# Side-chain substitutions in a nanobody against a DUF5753 protein

The target was a DUF5753 domain-containing protein from Streptosporangiaceae, and the sequence used may be just one domain of it. The site was mostly helical, with a few loop residues, and mixed charged side chains with aromatic and small nonpolar ones.

Target sequence: MAVLHPRRVAWEGARIFVVAAKSDAYPWLSENVGHYLGIMYQLQLSETRLRLQAETGAAAAETAYEEVGAWRARLDDLLDTHPGTASILTQLITETTARLP

Starting binder, a 118-residue nanobody: QVQLQESGGGLVQAGGSLRLSCAASGYTSDIFLMGWYRQAPGKEREFVAAILTGYLTFYADSVKGRFTISRDNAKNTVYLQMNSLKPEDTAVYYCAALTVGDERKRYWGQGTQVTVSS

In silico complex, binder last:
């Protein structure tokens, strides 16, 4: 796996969390986010899923874009305050990607 | 930065099909979402379809079931397969790309005309 800059890890994490929130990978991702990153992030991921499920069409596309921005900010902050989580987050990205179609 | 080039527009009879392409170039690694909007004469630009990285797709109700958006990530190209075309689909179709990199930006192509005759 390629080594990513912390900002790039936050970008990829945000993309994958939003994409996976509506996918069959969600239960696995939700459990592991809660275990490795904490309950607050797990709850925020569940909110992302609910928002995406509540909308269709243009509204859902805009919500997905908003949620990616919010997750990038959360993950940037996480990596700024706890840089050691970069390896854990990279692993979550890799494992989640493998579970997407 | 990001440049978008649409192709595949043209004149087609009602009930026919067209396939639009949009190729992205420049700093494309940051593109999160690509999609299509359209604007008919005298109307506001409206959403048609969008695709996130890979497989999450969104469609306007008016095109659902008739149009299919897809993406070739290796080529940074998005396609819009338009089937069962109606005169109401006549519009200029614009490709859009949204980035999530260092700045969140929306980029537009120049547009490609689709005309559906009855």
């Amino acid at each position: 796996m390629a080594v990513l800059h912390p900002r790039r890890v936050a970008w990829e994490g945000a993309r994958i969390f939003v994409v996976a929130a509506k996918s069959d990978a969600y239960p696995w991702l939700s459990e592991n986010v809660g275990h490795y990153l904490g309950i607050m992030y797990q709850l925020q991921l569940s909110e992302t899923r609910l928002r995406l499920q509540a909308e269709t069409g243009a509204a859902a596309a805009e919500t997905a874009y908003e949620e990616v921005g919010a997750w990038r900010a959360r993950l940037d902050d996480l990596l700024d305050t706890h840089p050691g989580t970069a390896s854990i987050l990279t692993q979550l990205i890799t494992e989640t990607t493998a579970r997407l179609p | 930065q990001v440049q978008l080039q649409e192709s595949g527009g043209g004149l087609v009879q009602a009930g026919g099909s067209l396939r639009l392409s949009c190729a992205a170039s420049g700093y494309t690694s940051d593109i999160f979402l690509m999609g299509w909007y359209r604007q008919a004469p005298g109307k506001e630009r409206e959403f048609v379809a969008a695709i996130l990285t890979g497989y999450l797709t969104f469609y306007a109700d008016s095109v659902k079931g008739r149009f299919t958006i897809s993406r070739d990530n290796a080529k940074n190209t998005v396609y819009l397969q338009m089937n069962s075309l109606k005169p109401e689909d006549t519009a200029v179709y614009y490709c859009a790309a949204l980035t999530v990199g260092d700045e969140r930006k929306r980029y537009w192509g120049q547009g490609t005309q689709v005309t559906v005759s009855s």

Residues are numbered sequentially along each chain, not by an antibody scheme. All structures and outcomes here came from computational prediction, and none from the lab. Each candidate was built on and compared with the current lead, initially the starting binder.

## Candidate 1: T53D

T53, in the binder's CDR2, only grazed target R15 and V19. With aspartate there, predicted affinity was about the same. D53 formed a salt bridge with R15 and rested against V19, while binder L56 picked up target K22. The cost of stripping water from the charges may have offset the new pairing. The lead was unchanged.

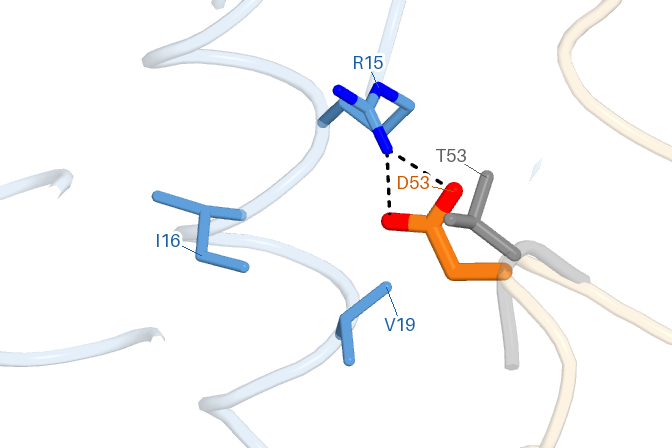
T53D near target R15, I16 and V19, with the old side chain in gray, the new one in orange and target residues in blue. In every panel, a dashed line is a polar contact in that particular model; the text goes by what most predictions agree on, which may be fewer bonds.

## Candidate 2: T99S

T99, in CDR3, made a backbone hydrogen bond to target Y65. The substitution was computed to be unfavorable and was dropped. The candidate had no reliable pose, so its contacts offered no explanation. Serine lacks threonine's methyl group, which might have helped shape the loop in this particular design.

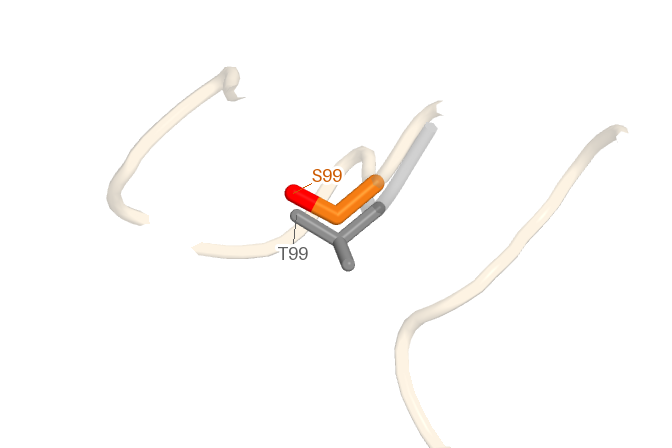
T99S, with no target residue close enough to be drawn.

## Candidate 3: V100L and K105R

In CDR3, V100 lay against target Y65, V68 and R72, with a backbone hydrogen bond to R72, while K105 just brushed Y65. The calculation disfavored the pair, and the lead stayed. No dependable binding geometry emerged. Leucine may have been too long for valine's niche, but neither substitution was tried alone.

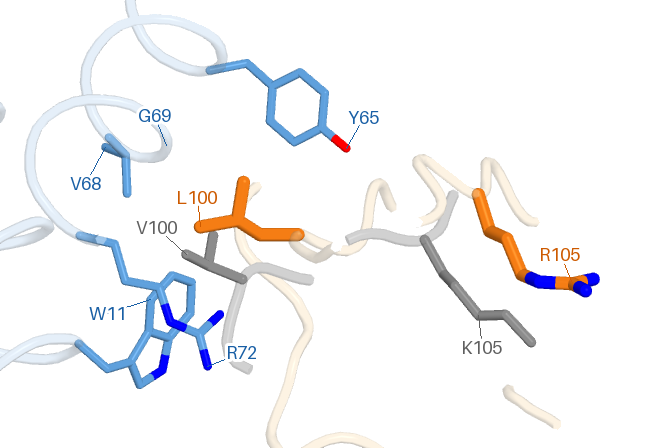
V100L and K105R with target W11, Y65, V68, G69 and R72.

## Candidate 4: F32Y and L98Q

F32, in CDR1, contacted target R15, A64, Y65 and V68, and L98, in CDR3, leaned on Y65. Predicted affinity fell, and the pair was discarded. The complex could not be modelled with confidence. Both substitutions brought polar groups to largely nonpolar contacts, a plausible cost that could not be assigned to either one.

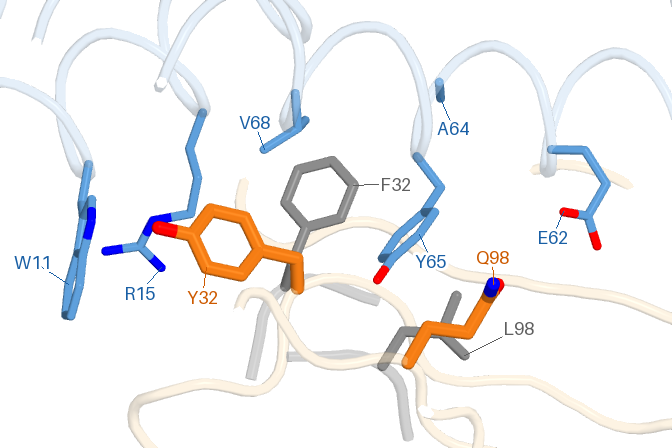
F32Y and L98Q with target W11, R15, E62, A64, Y65 and V68.

## Candidate 5: D102Q

D102, in CDR3, had only marginal contact with target R72. Glutamine was predicted to be harmful and was not kept. The pose was uncertain, and so slight an original contact did little to explain the result.

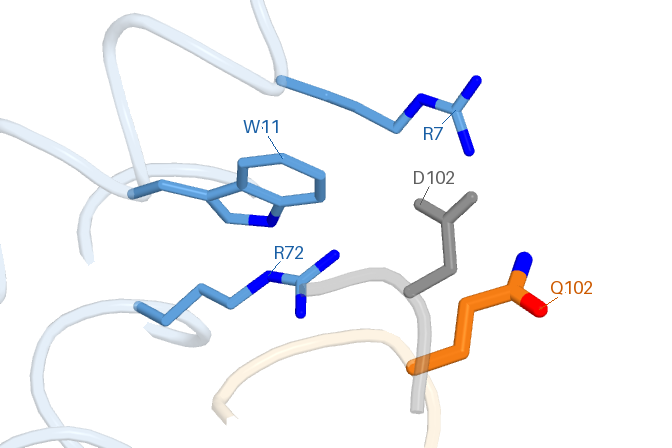
D102Q laid onto the earlier design's pose, near target R7, W11 and R72.

## Candidate 6: R104P

R104, in CDR3, lay along target Y65 and hydrogen-bonded to its backbone. The modelled interaction got much weaker, so the lead stood. There was no trustworthy pose to inspect. Proline cannot donate a hydrogen bond and restricts the backbone, either of which could have mattered while R104 was making that bond.

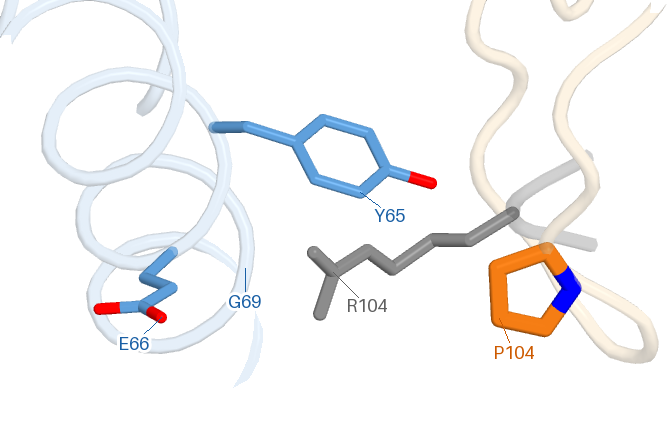
R104P beside target Y65, E66 and G69.

## Candidate 7: D102R and R104P

Binder D102 sat at the edge of target R72, and R104 held target Y65 through packing and a hydrogen bond. Replacing both was strongly disfavored by the calculation, and neither change was kept. Again the pose was unresolved. R104P alone had caused a large predicted loss, so the part played by D102R remained unknown.

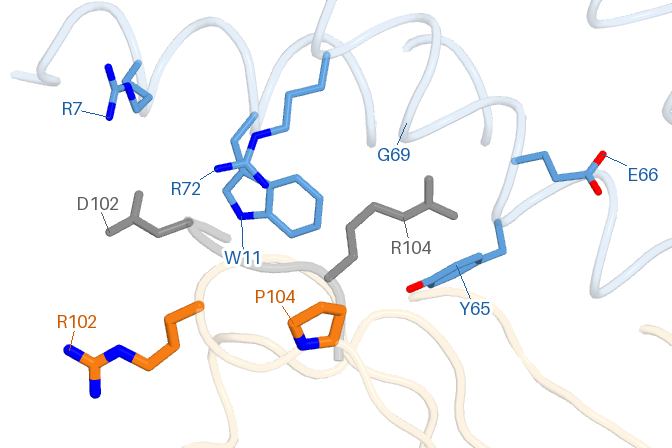
D102R and R104P with target R7, W11, Y65, E66, G69 and R72.

## Candidate 8: F32V

The ring of binder F32 sat among target R15, A64, Y65 and V68. With valine, predicted affinity rose sharply, and this candidate became the current lead.

V32 nestled against target W11 and V68. Elsewhere, binder L33 reached target A61 and F58 reached A64, while Y55 lost target P101 and V100 lost V68. The ring had probably been too bulky, and a compact nonpolar side chain let the surfaces settle differently. That would also fit the earlier result with tyrosine, though a second substitution clouded that comparison.

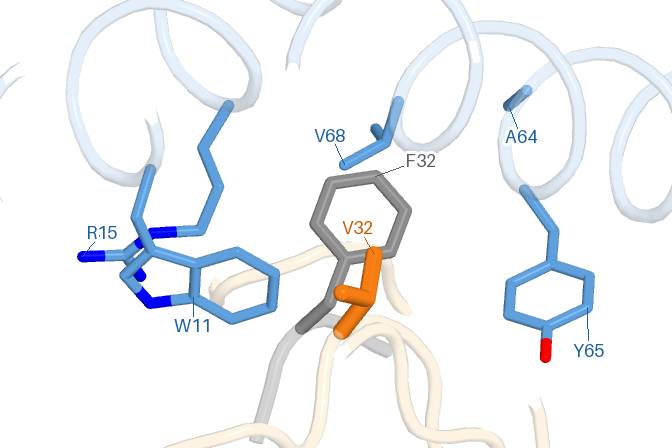
F32V among target W11, R15, A64, Y65 and V68.

## Candidate 9: D30Y and T53D

D30, in CDR1, had originally formed a salt bridge with target R8, but in the current lead it merely skimmed W11. Binder T53 now rested on target R15. The pair was computed to be favorable, and both joined F32V in the lead.

Y30 lay against W11, and D53 added a salt bridge to the R15 contact, although binder V100 lost its backbone hydrogen bond to target R72. Aromatic packing and charge pairing both suited these partners. T53D had been neutral alone, which hinted at a role for Y30, but that was before F32V, so the credit could not be divided.

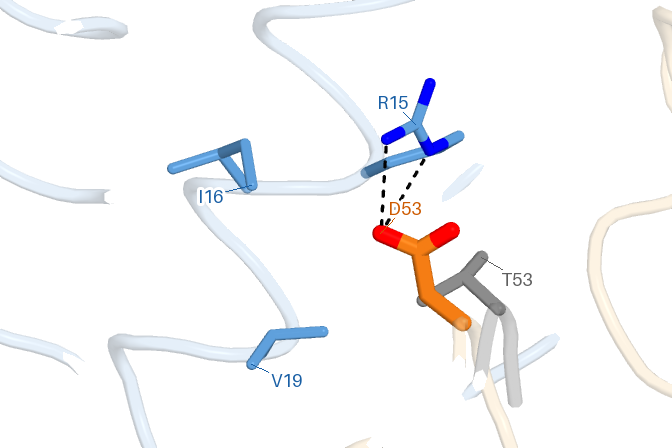
The T53D substitution of this pair, near target R15, I16 and V19.

## Candidate 10: T99S and R104P

Binder T99 still made its backbone hydrogen bond to target Y65, while R104 now lay against Y65 and E66 without its earlier hydrogen bond. Together the substitutions were predicted to be harmless, though no improvement, and the lead was retained.

S99 preserved the backbone bond, and P104 made only faint contact with Y65. Each had been computed to hurt the starting binder. Perhaps the improved interface depended less on these side chains, or the two changes compensated for each other.

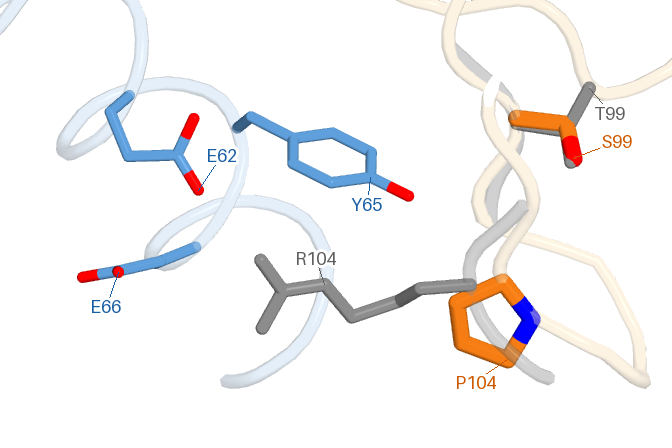
T99S and R104P near target E62, Y65 and E66.

## Candidate 11: R106N

R106, in CDR3, formed a salt bridge with target E62. The modelled interaction got weaker with asparagine, so arginine stayed. N106 made no lasting contact with the target. Being shorter and uncharged, it presumably could not replace the ion pair.

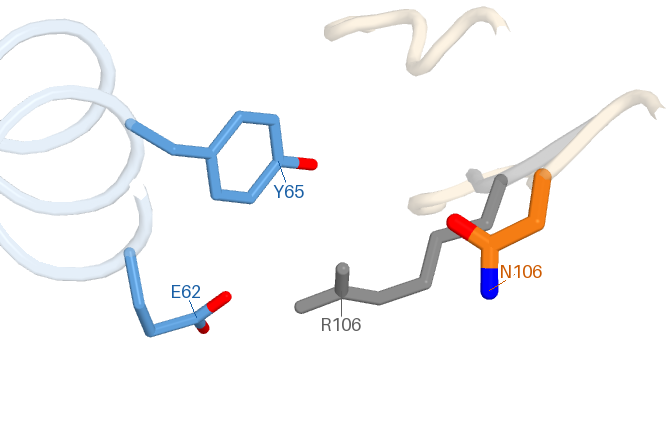
R106N near target E62 and Y65.

## Candidate 12: D102W

Binder D102 had no persistent target contact in the current lead. Tryptophan left predicted affinity essentially level and was not adopted. W102 only brushed target R7, so the large ring apparently found little surface to bury.

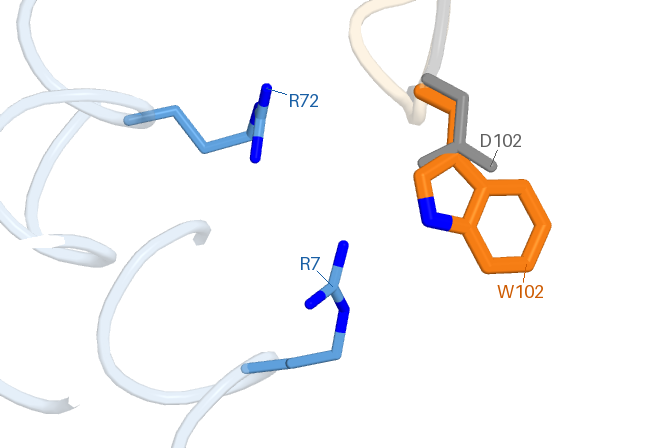
D102W near target R7 and R72.

## Candidate 13: Y30R

Binder Y30 rested against target W11. Arginine was disfavored by the calculation, and tyrosine remained. R30 gave up the W11 contact and put its positive charge close to target R72. Lost aromatic packing and charge repulsion probably both contributed.

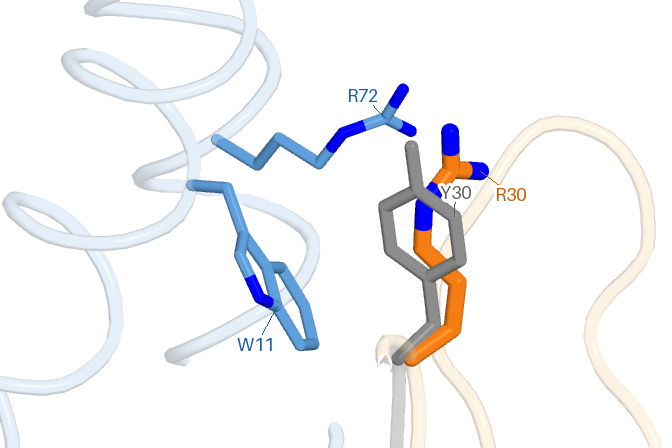
Y30R near target W11 and R72.

## Candidate 14: Y59F and R104Y

Y59, in CDR2, made glancing contact with target G57, and binder R104 lay across target Y65 and E66. The pair was computed to be roughly neutral, leaving the lead as it was. F59 stayed just as peripheral, while Y104 contacted Y65 but not E66. As in candidate 10, this lead seemed not to need arginine at 104.

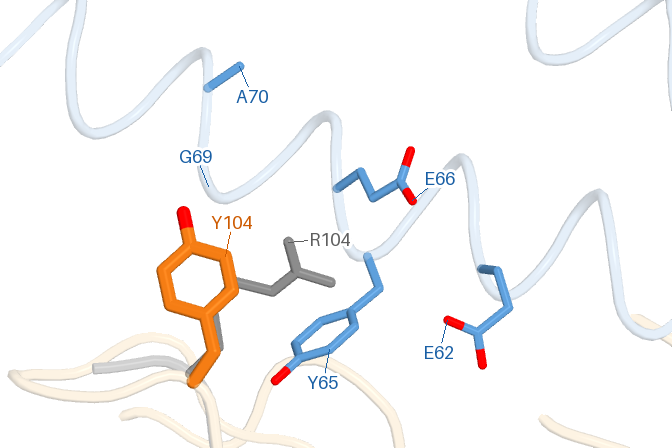
The R104Y substitution of this pair, with target E62, Y65, E66, G69 and A70.

## Candidate 15: Y30R and L98V

Binder Y30 contacted target W11, and L98 contacted target Y65. Predicted affinity fell steeply, and both substitutions were set aside. R30 again sat near the like charge of target R72, while V98 still touched Y65. The loss was larger than with Y30R alone, suggesting an added cost from L98V, perhaps because the shorter side chain covered Y65 less well.

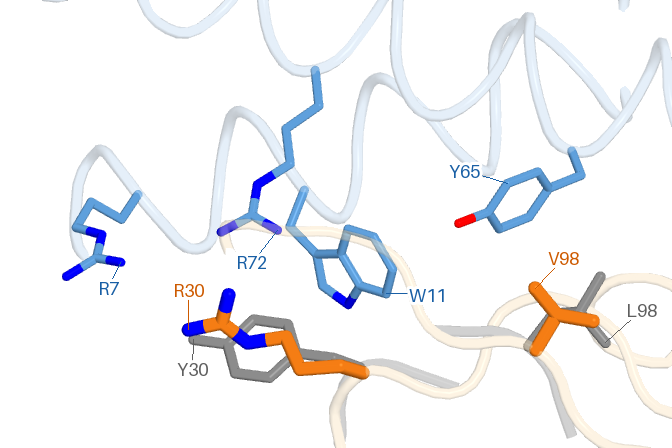
Y30R and L98V with target R7, W11, Y65 and R72.

## Candidate 16: F58L

F58, in CDR2, covered target A60, A61 and A64. Leucine was computed to be highly unfavorable and was not carried forward.

L58 kept A60 and A61 but lost A64. Binder L56 also lost target K22, and new contacts from binder L52 to target V18 and V68, and from R106 to Y65, did not compensate. Alanines leave a shallow helix face, which a broad ring probably covered better than leucine could.

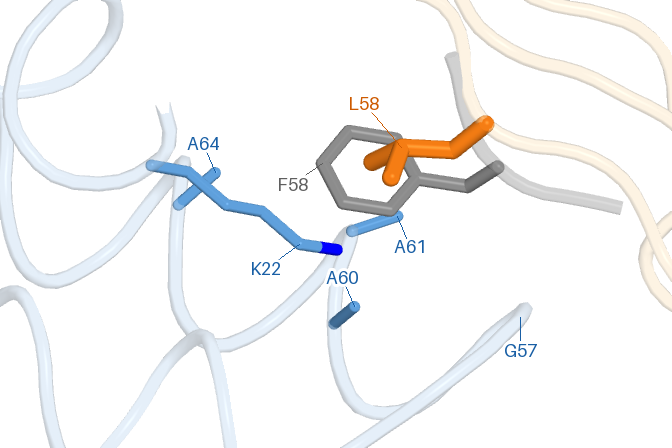
F58L with target K22, G57, A60, A61 and A64.

## Candidate 17: F58I and L98W

Binder F58 spanned target A60, A61 and A64, and L98 sat against target Y65. The modelled interaction stayed about as strong, so the lead did not change.

I58 contacted target G57, A60 and A61, while W98 kept Y65 and hydrogen-bonded to E62. Binder L52 gained target V18, but Y30 lost W11 and V100 lost Y65. Tryptophan may have offset the loss of the ring at 58, or isoleucine may simply have fitted better than leucine. The pair could not distinguish these explanations.

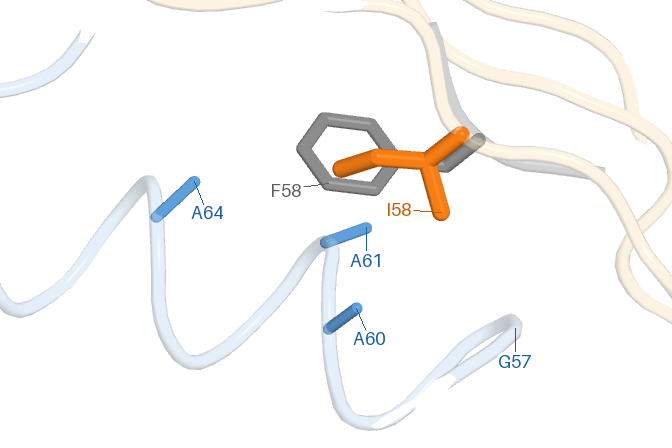
The F58I substitution of this pair, with target G57, A60, A61 and A64.

## Candidate 18: L33M

L33, in CDR1, only lightly touched target A61 and Y65 in the current lead. Methionine was predicted to be helpful, and the candidate took over as lead.

M33 made fuller contact with both residues. Binder V100 also gained packing against target V68 and R72, and R106 against Y65. The longer, flexible side chain probably filled space that branched leucine could not reach.

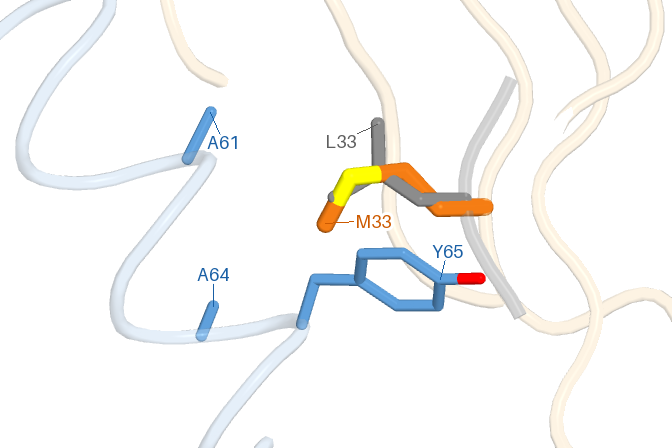
L33M beside target A61, A64 and Y65.

## The resulting design

The best design overall was candidate 18, carrying D30Y, F32V, L33M and T53D. Its predicted affinity was far above that of the starting binder, and its interface was modelled with confidence.

Final sequence: QVQLQESGGGLVQAGGSLRLSCAASGYTSYIVMMGWYRQAPGKEREFVAAILDGYLTFYADSVKGRFTISRDNAKNTVYLQMNSLKPEDTAVYYCAALTVGDERKRYWGQGTQVTVSS

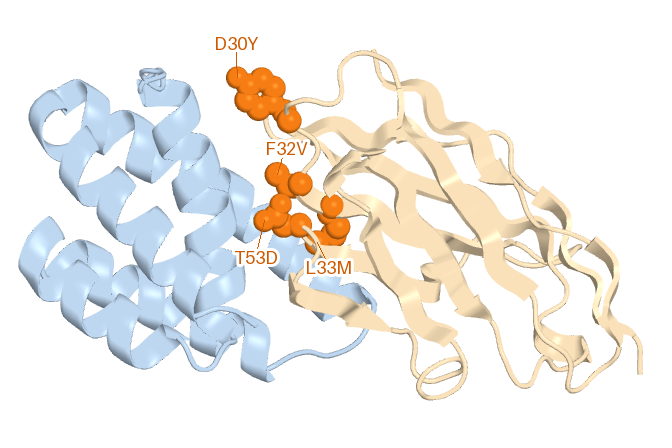
The whole final complex, with the target in pale blue, the binder in pale orange and side chains that differ from the start as orange spheres.

## What this target wants from a binder

The predictions favored close nonpolar packing around target Y65, V68 and W11. That meant compact valine at binder position 32, the largest single predicted gain, with methionine at 33 and tyrosine at 30. CDR3 surrounded Y65 with L98, V100 and R104, and added backbone hydrogen bonds to target Y65, R72 and W11.

Along the target's G57 to A64 stretch, the favored design used binder F58 and framework F47, while L52 and Y55 covered target V19. Charges were paired, with binder R106 opposite target E62 and binder D53 opposite target R15. Only the first of these had support from a single substitution.

The calculations argued against phenylalanine at 32, arginine at 30, leucine at 58, asparagine at 106 and probably valine at 98. Positions 99, 102 and 104 tolerated some changes in the improved lead but not in the starting binder, so their predicted tolerance should be rechecked whenever the rest of the interface changes.